The site on YihA/YsxC, a ribosome biogenesis GTP-binding protein from Bacillota, posed a problem of mixed chemistry. Acidic and basic side chains lay close together beside an exposed stretch of backbone, and a helical minibinder of 79 residues had to accommodate all three.

Target sequence: MKVITSALEAMAVDPAQYPKEELPEIAFAGRSNVGKSTLINTFCQRKKLAYTSSTPGKTRTVNFYGVEAEWADTRHRFRLVDLPGYGYAKVARHAQDDWAKSINTYLEERKGLLEVILLCDLRHAPTAQDVQMMEWIRAQGYRGLVIATKADKLPTTKVLAQRNAMAKALAVSKEDVYPYAGSVATKSFGIEEIRALFCTLLS

Starting binder: SKDKIVKKVIRKEIKKALKKVKDPKKLKKLKRVYRNSKTSNASNAYNQFRSFLKYNIGEKKAKAFEKLIDKVKKELEKQ

Structure prediction before any mutation:
Amino acid sequence: MKVITSALEAMAVDPAQYPKEELPEIAFAGRSNVGKSTLINTFCQRKKLAYTSSTPGKTRTVNFYGVEAEWADTRHRFRLVDLPGYGYAKVARHAQDDWAKSINTYLEERKGLLEVILLCDLRHAPTAQDVQMMEWIRAQGYRGLVIATKADKLPTTKVLAQRNAMAKALAVSKEDVYPYAGSVATKSFGIEEIRALFCTLLS
Amino acid sequence: SKDKIVKKVIRKEIKKALKKVKDPKKLKKLKRVYRNSKTSNASNAYNQFRSFLKYNIGEKKAKAFEKLIDKVKKELEKQ
């Protein structure tokens, strides 16, 4: 896959703000600061397309990124969707309910949604919240794919063992856990496997 | 192979559920589970349908499915 163009299309707090054109969509779920913005930027070959902001007033937006890419001699249009980050420890039940409503609204409104991918930090065991999120993703009928972020923060010899441990903890096949390193230049890896996965999902 | 046999049983159970589930929202999710099970291994199909049952139908149905697949796996180990 070669990315041709990409743009932020919407930052939505409700369905009236969702893009109107029906396109295939792949959504990312994960704890805040797990690396969703870095992944989107690396995938799109951009530096500032997606960014994490602590700016008040926009903290629970669903962000839509339009992508045009080429593979198999054909141009394809799709969206990457950045769902609000879940689950800071000790977040009040009310705040968790608001997150769940936002995500359920997105899932109900988007006919083109193909997959919800869970991002987890490869350096740490999945939290109870990560496990529950994976179960919930599968309960919606999605495959249960994982991008294991920050793999560059581990010794190379530990990446496979941590991938296998993460797969076991989330009850997914180890082939469905994609290690990813989004650091600049020579230390980035895994993005080509993720782009190849997306070609499969969008076919 | 044993993986193919277990997967066939899982897909048969999903198919039975497709005939019983009437709620349009749950049926949409279950159709997605069935479609994905075509290209999944048995472990993924099992976990996906179990999670669907737990969250959309109930714990009792999820446990019944677990016991059925455990029984099938045990019978295959004797062969």

All structures and changes in binding described here were computed, and none was checked by experiment.

## Gln48Met

Gln48, in the binder's third helix, lay against target Arg138 and hydrogen-bonded to the backbone of Gly141 and Tyr142. In the Gln48Met mutant, predicted binding was enhanced, and the substitution was kept. Methionine gave up those hydrogen bonds and rested against target Arg138, Tyr142 and Arg143, suggesting that nonpolar contact was worth more here.

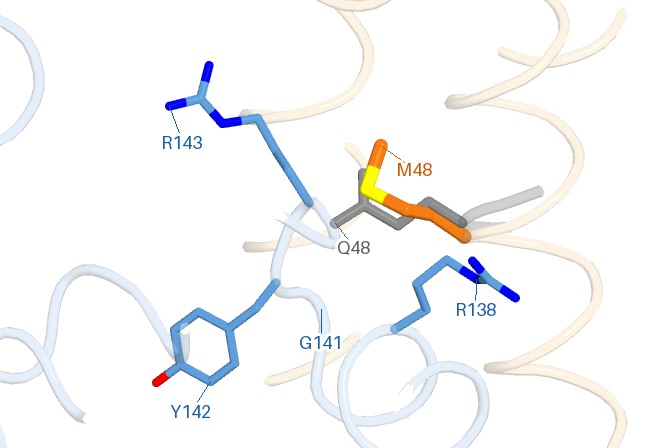
Gln48Met beside target Arg138, Gly141, Tyr142 and Arg143, with the old side chain gray, the new one orange and target residues blue. Only one of the repeated predictions is pictured each time, with dashes for its possible hydrogen bonds; some don't hold up in repeat predictions, and the text doesn't count them.

## Lys25Glu and Arg32Ala

In the binder's second helix, Lys25 formed a salt bridge with target Glu108, while Arg32 hydrogen-bonded to the target's Gln140 backbone and covered Gly141 and Tyr142. Following Lys25Glu and Arg32Ala, the binder was predicted to bind far less tightly than the best design so far, and both were dropped. Glu25 faced the like charge of Glu108, and Ala32 reached only Gly141. Repulsion, lost contact or both could have been responsible.

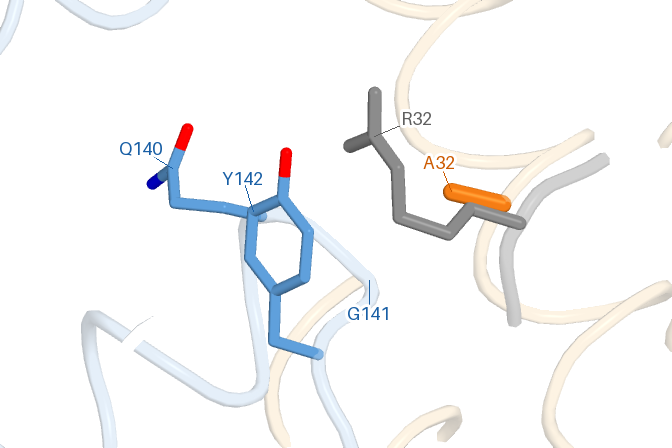
Arg32Ala beside target Gln140, Gly141 and Tyr142.

## Ser51Tyr

Ser51, in the binder's third helix, sat against target Arg138 and Ala139. Under Ser51Tyr, modelled affinity moved sharply downward, so serine stayed. Tyrosine touched the same residues plus Glu135, and binder Arg50 no longer lay near Arg138. The ring may have been too bulky for such a close approach.

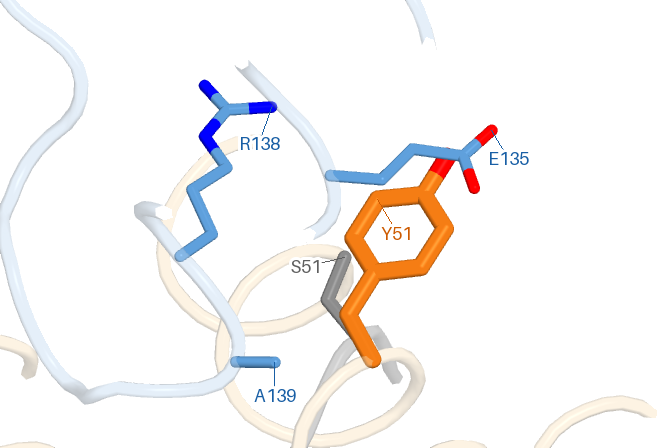
Ser51Tyr beside target Glu135, Arg138 and Ala139.

## Val33Thr

Val33, in the binder's second helix, only grazed target Arg138 and Gly141. Swapping in Val33Thr gave a stronger predicted binder, which became the best design so far. Threonine merely brushed Gly141, so the contacts did not explain the gain.

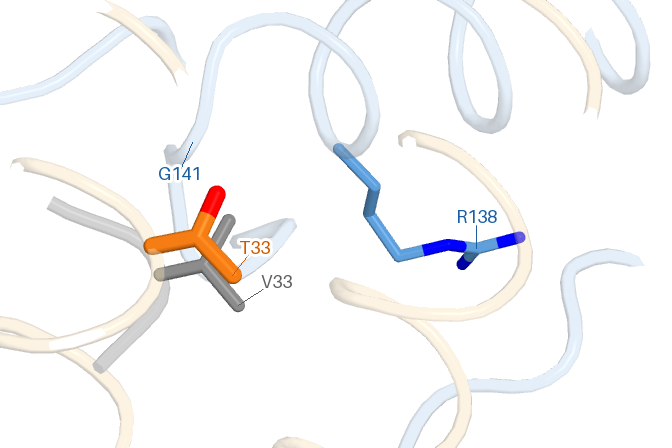
Val33Thr beside target Arg138 and Gly141.

## Lys28Glu and Thr39Ile

Along the binder's second helix, Lys28 made marginal contact with target Leu107 and Glu108, as did Thr39 with target Arg143. In the mutant carrying Lys28Glu and Thr39Ile, computed binding was roughly preserved, and neither was kept. Glu28 formed a salt bridge with target Lys111, and Ile39 settled against Arg143, which lost its contact with binder Asn44. The gains and the loss may have cancelled.

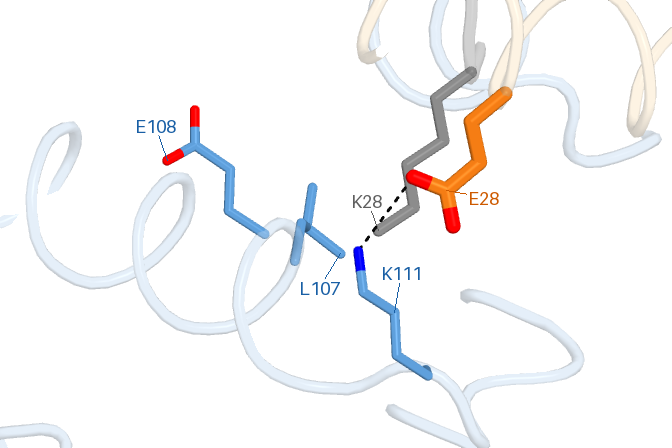
Lys28Glu beside target Leu107, Glu108 and Lys111.

## Lys29His

Lys29, in the binder's second helix, lay along target Gln140 and hydrogen-bonded to it. Following Lys29His, the binder was expected to bind less tightly, and lysine was retained. Histidine made both kinds of contact too, leaving the decline unexplained, though lysine's charge or flexibility may have mattered.

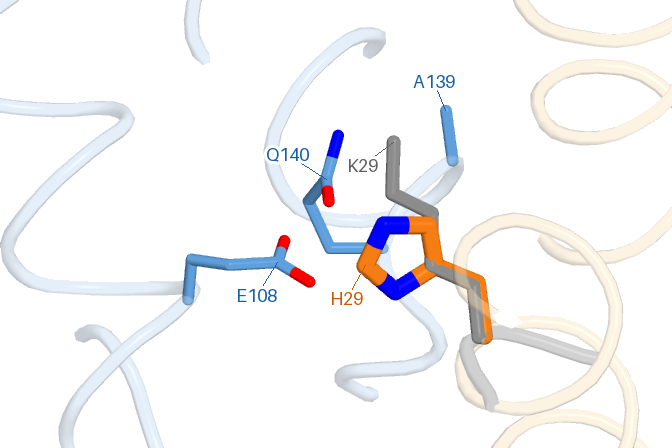
Lys29His beside target Glu108, Ala139 and Gln140.

## Met48Ser

Binder Met48 rested against target Arg138, Tyr142 and Arg143. Under Met48Ser, predicted affinity fell, so methionine stayed. Serine scarcely reached Arg138. Binder Asn44 also lost its contacts with target Arg143 and Asp176, and binder Tyr55 its hydrogen bond to target Glu135. Taken with the glutamine result, this suggested that position 48 needed both length and nonpolar character.

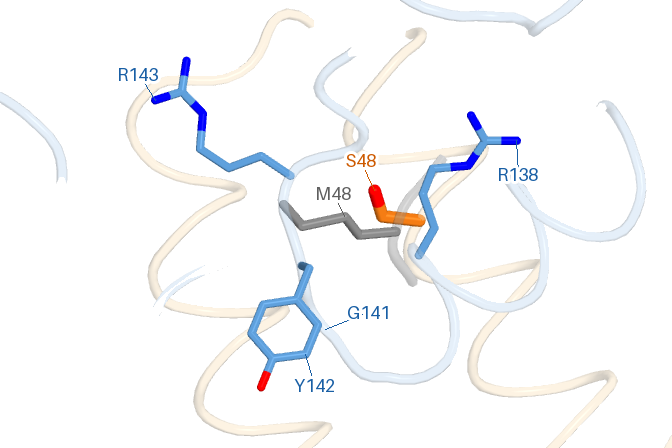
Met48Ser beside target Arg138, Gly141, Tyr142 and Arg143.

## Arg32Thr and Asn44Thr

Binder Arg32 covered target Gly141 and Tyr142, hydrogen-bonding to Tyr142 and the Gln140 backbone. Asn44, in the binder's third helix, touched target Arg143 and hydrogen-bonded to Ser173 and Asp176. Swapping in Arg32Thr and Asn44Thr left an about equally good predicted binder, and the pair was set aside. The threonines lost those hydrogen bonds but kept the other contacts, hinting that the bonds contributed little overall.

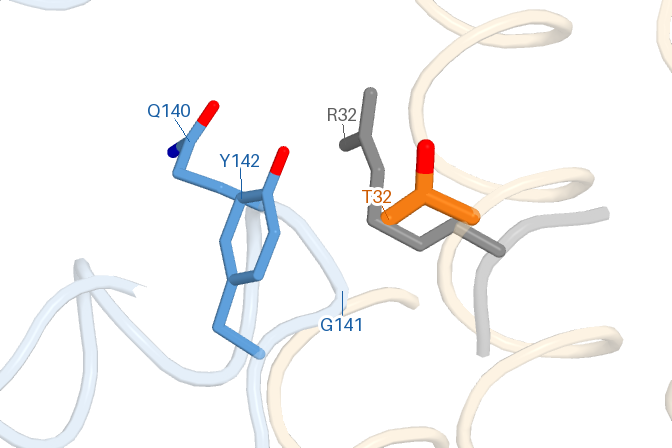
Arg32Thr beside target Gln140, Gly141 and Tyr142.

## Asn47Arg

Asn47, in the binder's third helix, leaned on target Arg138 and hydrogen-bonded to the Ala171 backbone. In the Asn47Arg mutant, modelled binding was diminished, and the substitution was dropped. Arginine kept both interactions and lay more fully against Ala171. Bringing another positive charge near Arg138 plausibly outweighed that added contact.

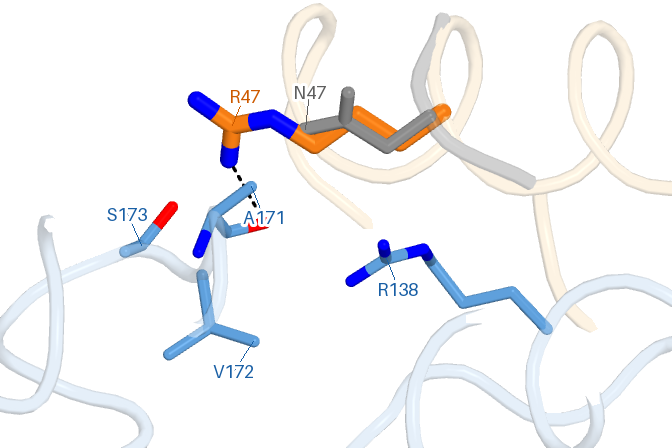
Asn47Arg beside target Arg138, Ala171, Val172 and Ser173.

## Asn44Gln and Ser51Asp

Binder Asn44 contacted target Arg143, Ser173 and Asp176, while binder Ser51 now sat against target Glu135, Arg138 and Ala139. Following Asn44Gln and Ser51Asp, the binder was predicted to bind more tightly, and both were carried forward.

Asp51 kept serine's contacts and added a salt bridge to Arg138. Gln44 held on to Arg143 and Asp176 but released Ser173. Binder Asn36, Thr39 and Ser40 also engaged Arg143, while binder Lys25 eased away from target Glu108, and hydrogen bonds from binder Lys29 and Asn41 disappeared. The salt bridge was a likely contributor, but its effect could not be separated from that of Gln44.

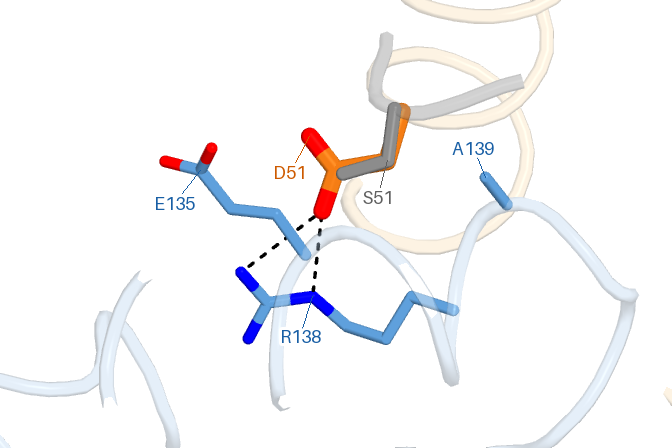
Ser51Asp beside target Glu135, Arg138 and Ala139.

## Asp51Trp

Binder Asp51 paired with target Arg138 and touched Glu135 and Ala139. Under Asp51Trp, computed affinity dropped steeply, so aspartate stayed. Tryptophan contacted only Arg138, without a salt bridge. Target Glu135 also lost its salt bridge with binder Lys54 and its close fit against binder Tyr55. As with tyrosine, a large ring probably disturbed the seating of the helix.

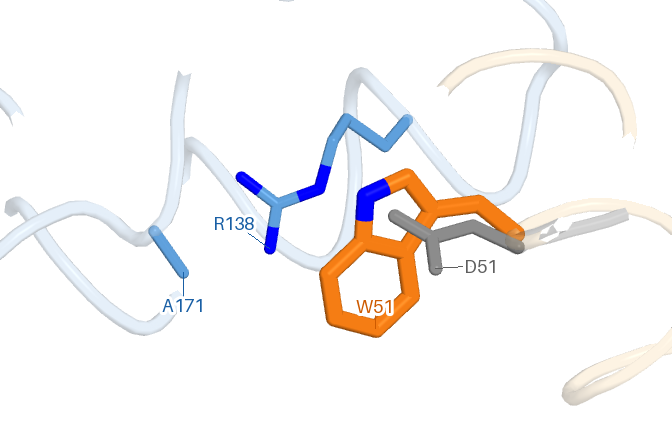
Asp51Trp beside target Arg138 and Ala171, with the old binder laid onto the new pose.

## Asn47Tyr

Binder Asn47 still touched target Arg138 and hydrogen-bonded to the Ala171 backbone. Swapping in Asn47Tyr left predicted binding about level with the best design so far, and it was not adopted. Tyrosine lay against both residues without the hydrogen bond, and binder Asp51 came near the like charge of target Glu135. Tolerance of this ring suggested that arginine's difficulty here had been charge more than size.

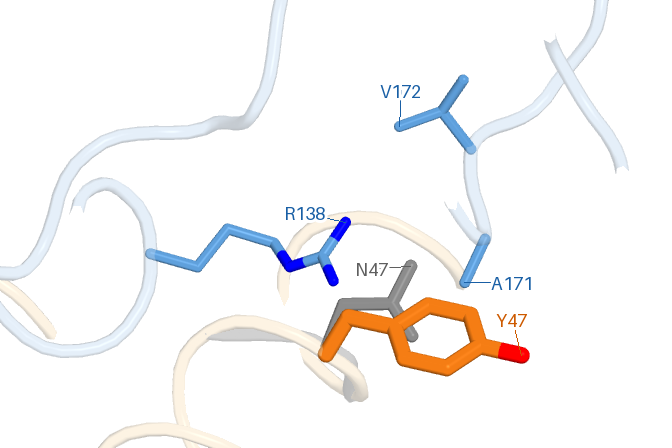
Asn47Tyr beside target Arg138, Ala171 and Val172.

## Phe52Val

Phe52, in the binder's third helix, made only glancing contact with target Ala139. In the Phe52Val mutant, expected binding was essentially preserved, and phenylalanine was retained. Valine met Ala139 more fully, but binder Asn47 lost contact with target Arg138, and binder Asp51 and Lys54 lost interactions with target Glu135. These shifts may have offset one another.

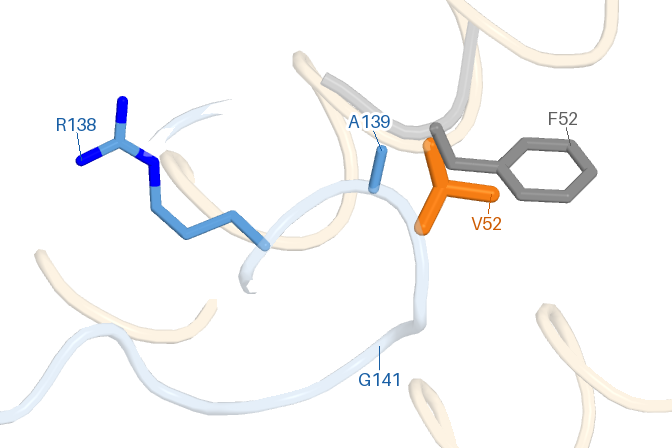
Phe52Val beside target Arg138, Ala139 and Gly141.

## Arg32Thr and Lys54Tyr

Binder Arg32 spanned target Gln140 to Tyr142, and Lys54, in the binder's third helix, formed a salt bridge with target Glu135. Following Arg32Thr and Lys54Tyr, the binder was modelled to bind about as tightly as before, and neither was kept. Thr32 again covered Gly141 and Tyr142 without hydrogen bonds. Tyr54 found no lasting partner, while binder Tyr55 gained contact with target Trp136. The salt bridge seemed dispensable, at least in this combination.

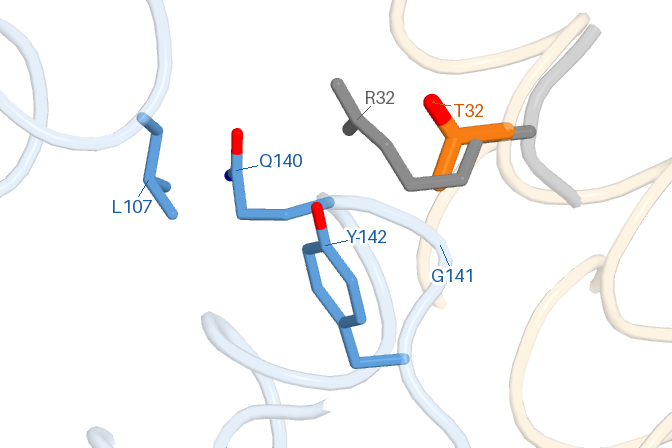
Arg32Thr beside target Leu107, Gln140, Gly141 and Tyr142.

## Phe52Leu and Asn56Met

In the binder's third helix, Phe52 skimmed target Ala139, and Asn56 hydrogen-bonded to that residue's backbone. Under Phe52Leu and Asn56Met, predicted affinity hardly moved, and the pair was left out. Leu52 remained peripheral, and Met56 only brushed target Ala139 and Gln140. Binder Lys29 regained its hydrogen bond to Gln140, perhaps compensating for the one lost.

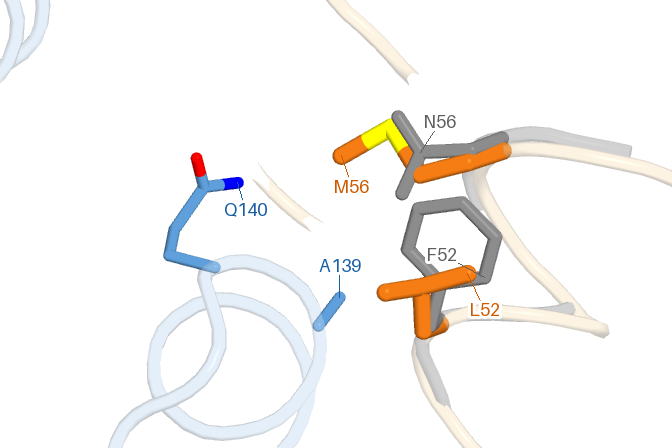
Asn56Met and Phe52Leu beside target Ala139 and Gln140.

## The final design

The best design overall carried Val33Thr, Asn44Gln, Gln48Met and Ser51Asp. It was predicted to bind far better than the starting binder, and its interface was modelled with confidence.

Final binder: SKDKIVKKVIRKEIKKALKKVKDPKKLKKLKRTYRNSKTSNASQAYNMFRDFLKYNIGEKKAKAFEKLIDKVKKELEKQ

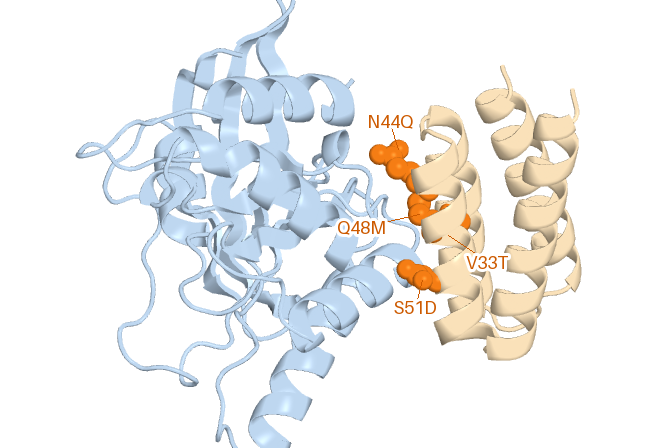
The final complex, with the target pale blue, the binder pale orange and side chains that differ from the start as orange spheres.

## What this target wants

The predictions favored a binder whose third helix lay closely along target Glu135 to Arg143. Binder position 48 did best with a long, nonpolar side chain against target Gly141, Tyr142 and Arg143. Position 51 suited a small residue, and the best design combined aspartate there, facing target Arg138, with glutamine at 44, reaching target Arg143 and Asp176. In the binder's second helix, threonine was favored over valine at 33, and lysine over histidine at 29.

Binder positions 32, 52, 54 and 56 tolerated some change, mostly in paired substitutions, and 47 accepted either uncharged residue tried. The predictions disfavored large aromatic rings at 51, a short polar side chain at 48, arginine at 47, and the combination of an acid at 25, beside target Glu108, with alanine at 32.